How can one binder satisfy a surface where hydrophobic strand residues lie beside charged side chains and exposed loop backbone? That is the problem posed by this site on the (S)-ureidoglycine aminohydrolase cupin domain-containing protein from Burkholderiales. All structures here are computed, and whether a replacement helps or harms binding is predicted, never measured.

Target sequence: MVRRPLPFHTAATAAEPGGPAPERRLRGDPRFETLNHYTDPSGQFFSGVWSGGIGAWRVVYADHEEEFCQLLEGEVQLTDADGAQTRLKAGDAFVVPGGYQGVWENLTPVKKLYAIMILKETP

Starting nanobody: QVQLQESGGGLVQPGGSLRLSCAASGFTFSSSNMYWVRQAPEKGLEWVSTIQGNRGPTYYKESVKGRFTVSRDNAKNTLYLQMNSLKPEDAAQYYCATVLQDDENRFYYYRGQGTQVTVSS

In silico complex, binder last:
Amino acid sequence: MVRRPLPFHTAATAAEPGGPAPERRLRGDPRFETLNHYTDPSGQFFSGVWSGGIGAWRVVYADHEEEFCQLLEGEVQLTDADGAQTRLKAGDAFVVPGGYQGVWENLTPVKKLYAIMILKETP
Amino acid sequence: QVQLQESGGGLVQPGGSLRLSCAASGFTFSSSNMYWVRQAPEKGLEWVSTIQGNRGPTYYKESVKGRFTVSRDNAKNTLYLQMNSLKPEDAAQYYCATVLQDDENRFYYYRGQGTQVTVSS
Repeated sequence: MVRRPLPFHTAATAAEPGGPAPERRLRGDPRFETLNHYTDPSGQFFSGVWSGGIGAWRVVYADHEEEFCQLLEGEVQLTDADGAQTRLKAGDAFVVPGGYQGVWENLTPVKKLYAIMILKETP
Repeated sequence: QVQLQESGGGLVQPGGSLRLSCAASGFTFSSSNMYWVRQAPEKGLEWVSTIQGNRGPTYYKESVKGRFTVSRDNAKNTLYLQMNSLKPEDAAQYYCATVLQDDENRFYYYRGQGTQVTVSS
């Protein structure tokens, strides 16, 4: 079987709507949209595009979940559990590592590329 | 609530066959990718096979290709693994699994309790 690259612009991906759970929402009523263009055959690697409206919410990343992000549009502020803040804008790339807990704030509407690894050796 | 329950494991001789089943509930089975993974005591968790949702394709780990066949019955919410020409290295606890997005668009991995496959002479 010949493996081929997947250009995102050729993918026929249905958008998945979402939003932060009410108990994690801190400001606004942001609406999310995920276009998950690729899942590897083993179900451990995911890549696509996420969009979110203005707002802030708590995030909890599992210990065995790693996420690469690159912002395409907008600005984000991440506030860590100890209060340290990181501000990111369109063009910036970053990783949210496994076990991260903090507050994700979209200061504007945001669009990002993502790649997520979920290791199966955790439950 | 997502539930996955495997059955059909047992003891077979090398060259034998077993058919595993996985009963699924608590999510939209027909559109979900389903996976078989296994774990032997001296090894980590190992991917075995995939059948994608929405009538998507199947995939196999190279060492089982041609011997194992994954299938699903969407009307019964049941995943199957037909294992033929079993070898001692196939002995493991076998789990069915899925990865789902929740209402926050986060990906979560789910697996069952597993069923034991033992291959011995």

Numbering runs sequentially along each chain, without an antibody scheme. At the start, the nanobody's CDR3 lies across the target's strands, its CDR2 meets the loop around target P41, and its framework touches target K120. Each step modifies the incumbent, the best design so far.

The first step combines T50V, R106M and F107T, and ranks far worse. In the incumbent, T50 hydrogen-bonds to the backbone of target P41, R106 forms a salt bridge with target E65, and F107 nestles among target F46, I116 and I118. The variant cannot be placed reliably. Losing polar groups and an aromatic ring is a plausible cause, but no single replacement can be blamed.

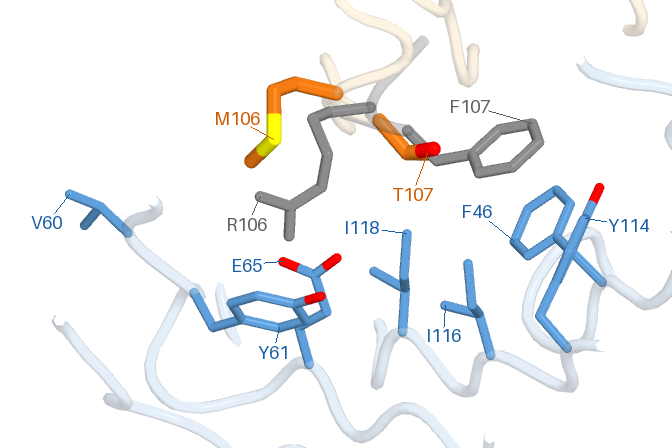
F107T and R106M laid onto the earlier pose near target F46, E65 and I116, with old side chains gray, new ones orange and target residues blue. Here and below, any dashes link polar atoms that lie close in one sampled model; the text goes by what most predictions agree on, which may be fewer bonds.

E104D, in CDR3, ranks better and becomes the incumbent. Glutamate forms a salt bridge with target R24 and a hydrogen bond to the backbone of target A21, whereas the shorter aspartate only grazes them. Meanwhile, binder V99, Q101 and N105 gain contacts with target I118, T34 and F32, respectively. The loop may settle better, although some contact with target K120 is lost.

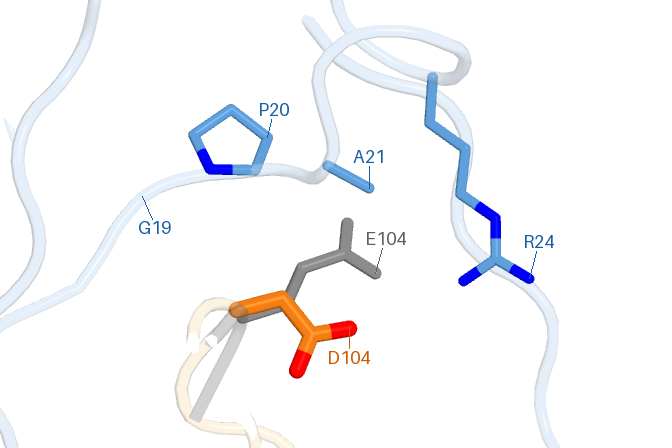
E104D beside target G19, P20, A21 and R24.

N105Y gives a poorer predicted binder. This CDR3 asparagine hydrogen-bonds to target T34 and the backbone of target E16 and G18. Tyrosine trades those bonds for others to target E67 and K112, and binder Q101 loses its bond to target T34. A compact amide seems to suit this stretch of backbone better than a ring.

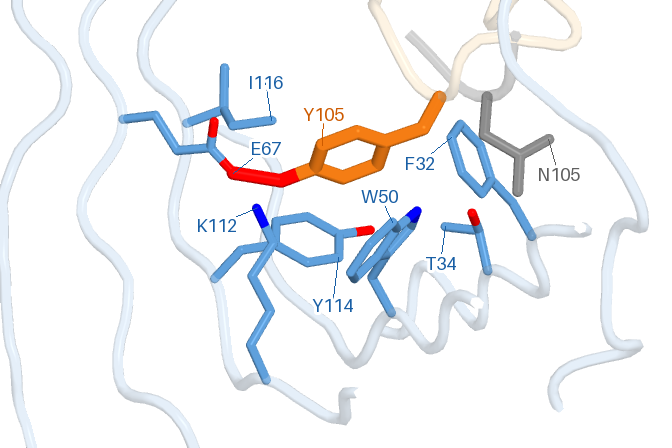
N105Y among target F32, T34, W50, E67 and K112.

V99W is expected to reduce affinity sharply. The CDR3 valine rests against target F46 and I118, and with tryptophan no dependable complex emerges. The indole is probably too large for the space.

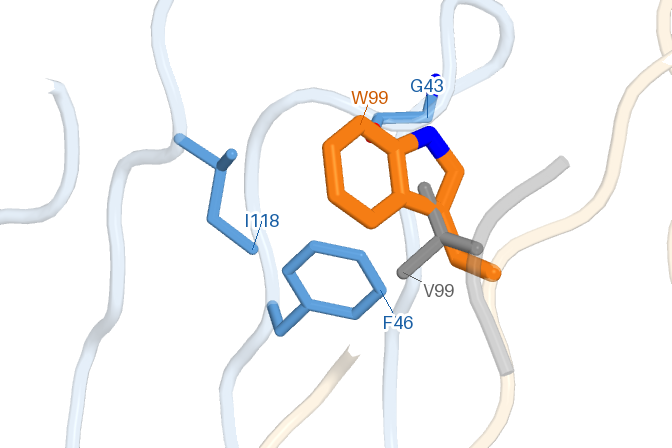
V99W near target G43, F46 and I118.

With Y108R, the ranking is about the same and the incumbent stays. The CDR3 tyrosine only brushes target R24 and I118, and arginine finds no lasting partner, consistent with a position at the rim of the interface.

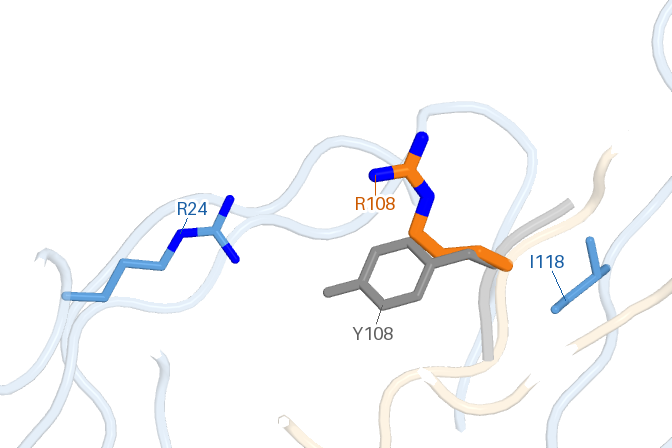
Y108R with target R24 and I118.

T50P, in CDR2, ranks far worse. Proline still touches target P41 but has no hydroxyl to hydrogen-bond with its backbone. That loss, perhaps compounded by proline's constraint on the binder backbone, likely outweighs the new contacts nearby.

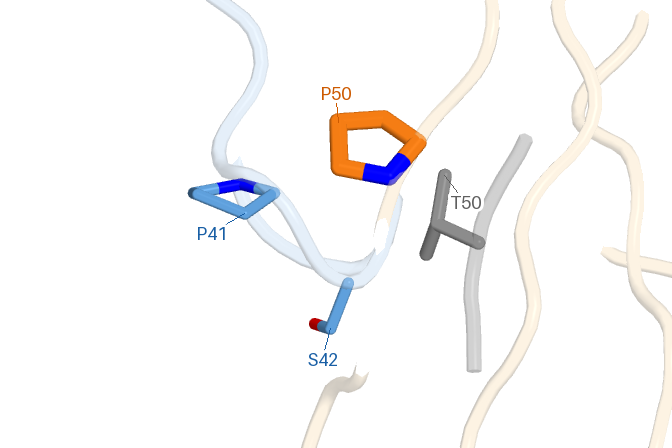
T50P beside target P41 and S42.

Together, Q52F, A97Y and Y109R give a better predicted binder, and all are carried forward. Neither Q52 in CDR2 nor A97 in CDR3 has a steady partner, but F52 reaches target T39 and Y97 lies against target K120. Where Y109 simply leans on target L119, arginine hydrogen-bonds to target H64 and the backbone of target L119 and K120. Framework V37, L45 and W47 also close around that lysine, whose long aliphatic stem suits nonpolar neighbours. The credit cannot be divided among the replacements.

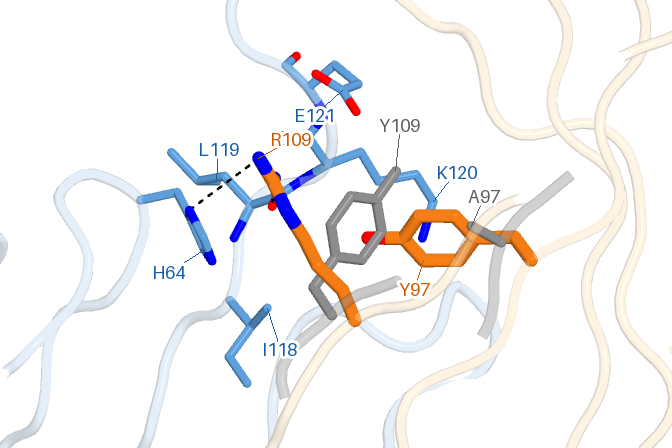
Y109R and A97Y with target H64, I118, L119 and K120.

Y59D is expected to reduce affinity greatly. The CDR2 tyrosine lies against target P41, while aspartate instead forms a salt bridge with target R3. Binder F52 loses target T39, and binder V37 and W47 lose target K120. The new charge pair apparently cannot repay the lost packing.

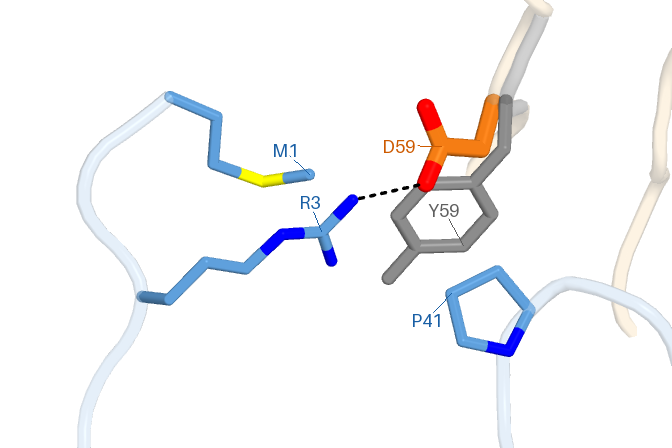
Y59D near target M1, R3 and P41.

Y108F ranks far worse. Tyrosine scarcely reaches target R24 and phenylalanine has no stable contact, so local contacts do not explain the result. Framework V37, L45 and W47 all lose target K120, suggesting an indirect effect. Since arginine is tolerated in an earlier incumbent, the position may prefer a polar tip.

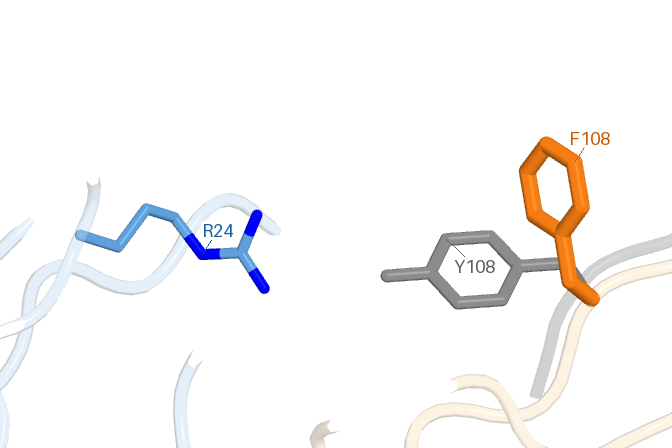
Y108F and target R24.

V99S yields a much poorer predicted binder. Valine sits against target F46, which serine hardly reaches. The binder shifts, and its V37, W47 and R109 lose interactions with target K120. A small polar side chain seems unable to support this hydrophobic contact.

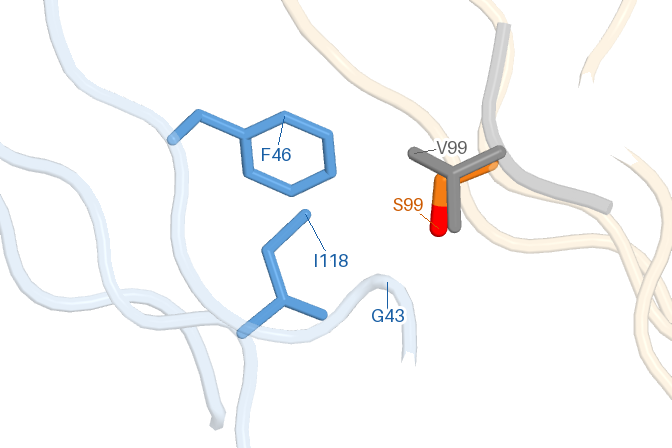
V99S facing target G43, F46 and I118.

After R106I, the design ranks far worse. The CDR3 arginine lies along target Y61, hydrogen-bonds to the backbone of target V60 and pairs with target E65. Isoleucine keeps only a faint touch on that glutamate, suggesting that reach and a charged, hydrogen-bonding end matter here. Framework contacts with target K120 also disappear.

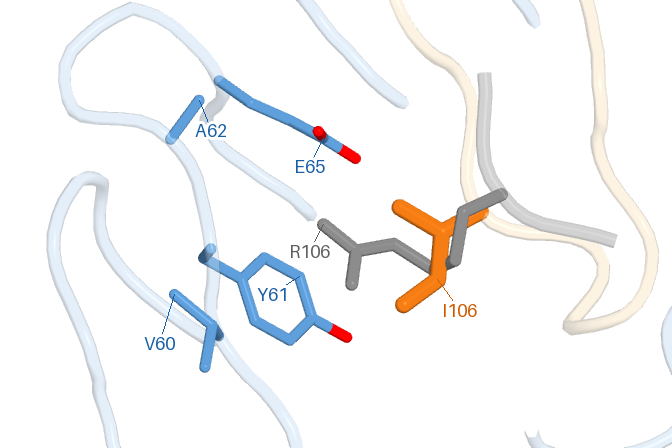
R106I beside target V60, Y61 and E65.

Q101L is expected to enhance affinity and joins the incumbent. This CDR3 leucine keeps glutamine's contact with target T34 and adds target E16, both of which offer carbon surface despite their polarity. Binder N105 gains backbone hydrogen bonds to target P17 and T34 while giving up one to target G18. Better packing and a reseated asparagine may both contribute.

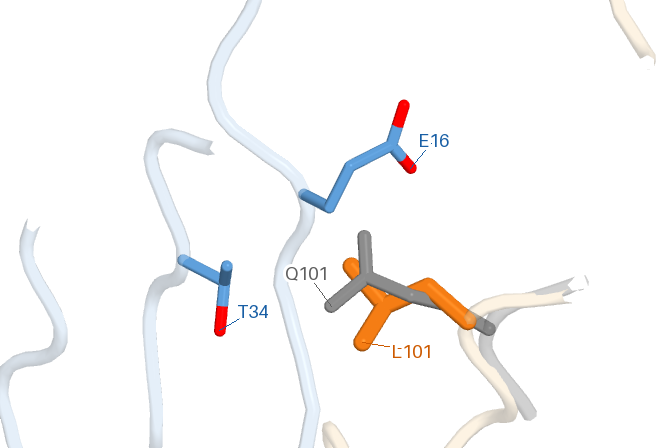
Q101L against target E16 and T34.

Y59E leaves predicted affinity essentially unchanged and is not kept. Like tyrosine, glutamate stays against target P41, although binder F52 loses target T39. The contrast with aspartate suggests that negative charge is acceptable if the side chain still covers the proline.

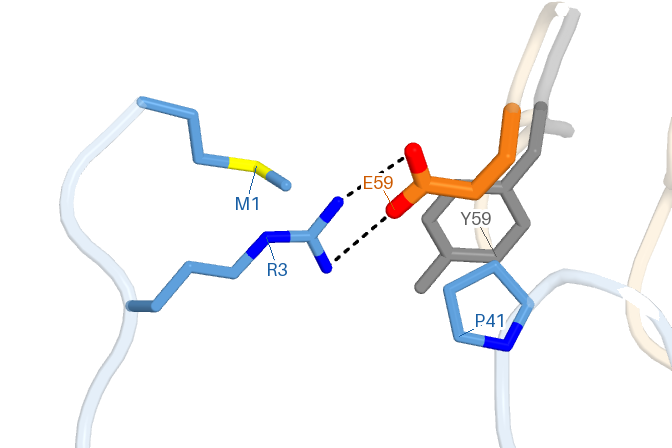
Y59E near target M1, R3 and P41.

D104E, a reversion, ranks about level, so aspartate stays. Glutamate replaces glancing contacts with its original salt bridge to target R24 and backbone bond to target A21, for no net benefit. The earlier advantage of aspartate may therefore depend on the surrounding sequence.

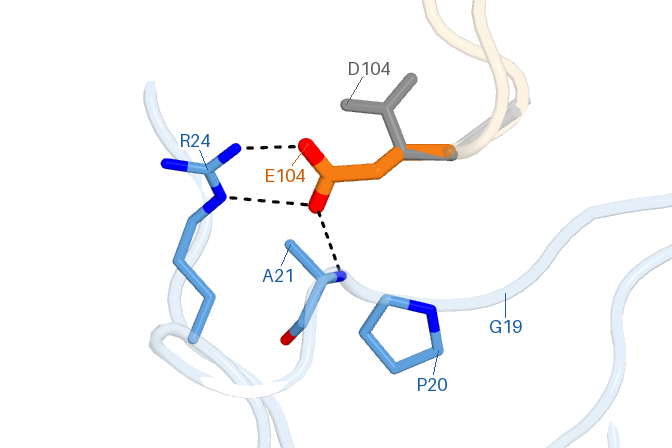
D104E beside target P20, A21 and R24.

V99I makes a comparable predicted binder, and the incumbent stands. Isoleucine retains valine's contacts with target F46 and I118 and adds target G43. There appears to be room for an extra carbon, but little reward for it.

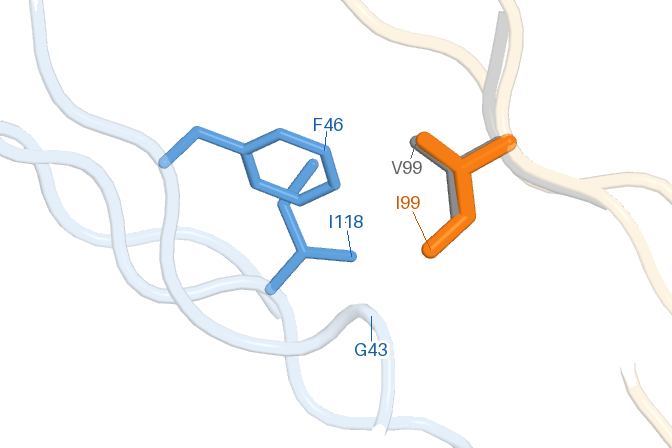
V99I with target G43, F46 and I118.

F107Y ranks far worse. Phenylalanine sits among target N36, F46, Y114, I116 and I118. Tyrosine hydrogen-bonds to target N36 and Y114 but loses packing against target Y114 and I118, and binder N105 loses its backbone bonds to target P17 and T34. Accommodating the hydroxyl probably displaces the ring and disturbs the loop.

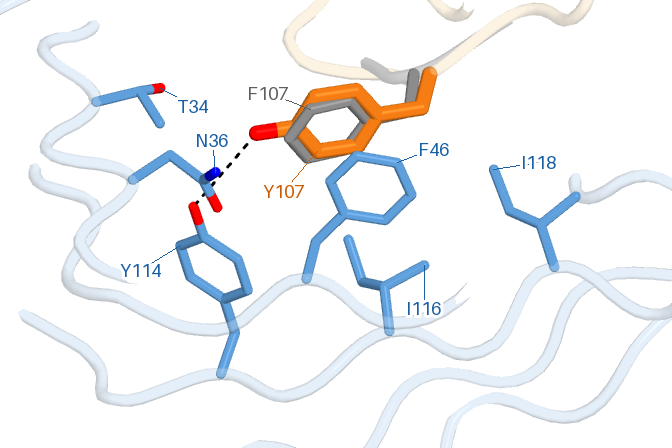
F107Y among target N36, F46, Y114, I116 and I118.

The best design overall carries Q52F, A97Y, Q101L, E104D and Y109R. It ranks far better than the start, and its interface is predicted with confidence.

Final nanobody: QVQLQESGGGLVQPGGSLRLSCAASGFTFSSSNMYWVRQAPEKGLEWVSTIFGNRGPTYYKESVKGRFTVSRDNAKNTLYLQMNSLKPEDAAQYYCYTVLLDDDNRFYRYRGQGTQVTVSS

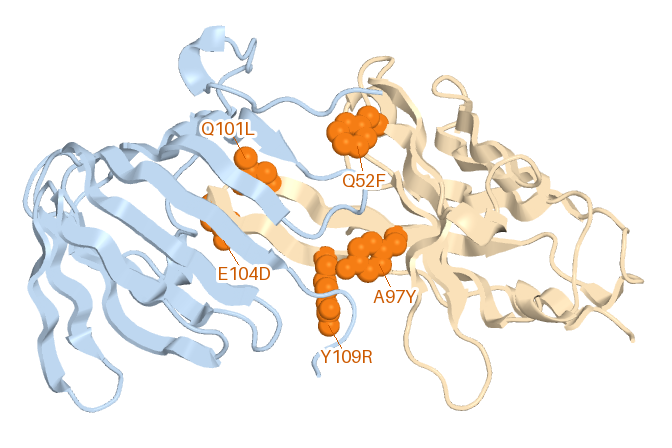
The final complex, with the target pale blue, the binder pale orange and side chains that differ from the start as orange spheres.

The predictions favor a binder whose CDR3 matches the site closely in both size and polarity. Phenylalanine at 107 and valine or isoleucine at 99 cover the hydrophobic patch around target F46 and I118, and leucine at 101 meets target E16 and T34. Asparagine at 105 bonds to target backbone, and arginine at 106 reaches target E65. Either acidic residue serves at binder position 104 in the final context.

Around target P41, the models prefer threonine at binder position 50 and a side chain at 59 that keeps touching the proline, as tyrosine and glutamate do. Binder F52, Y97 and R109 are favored as a set, with the framework gathered around target K120. The binder replacements to avoid are a very bulky or small polar residue at 99, proline at 50, aspartate at 59, tyrosine at 105 or 107, isoleucine at 106 and phenylalanine at 108. In these predictions, a new hydrogen bond or salt bridge tends not to pay when it displaces existing packing or backbone contacts.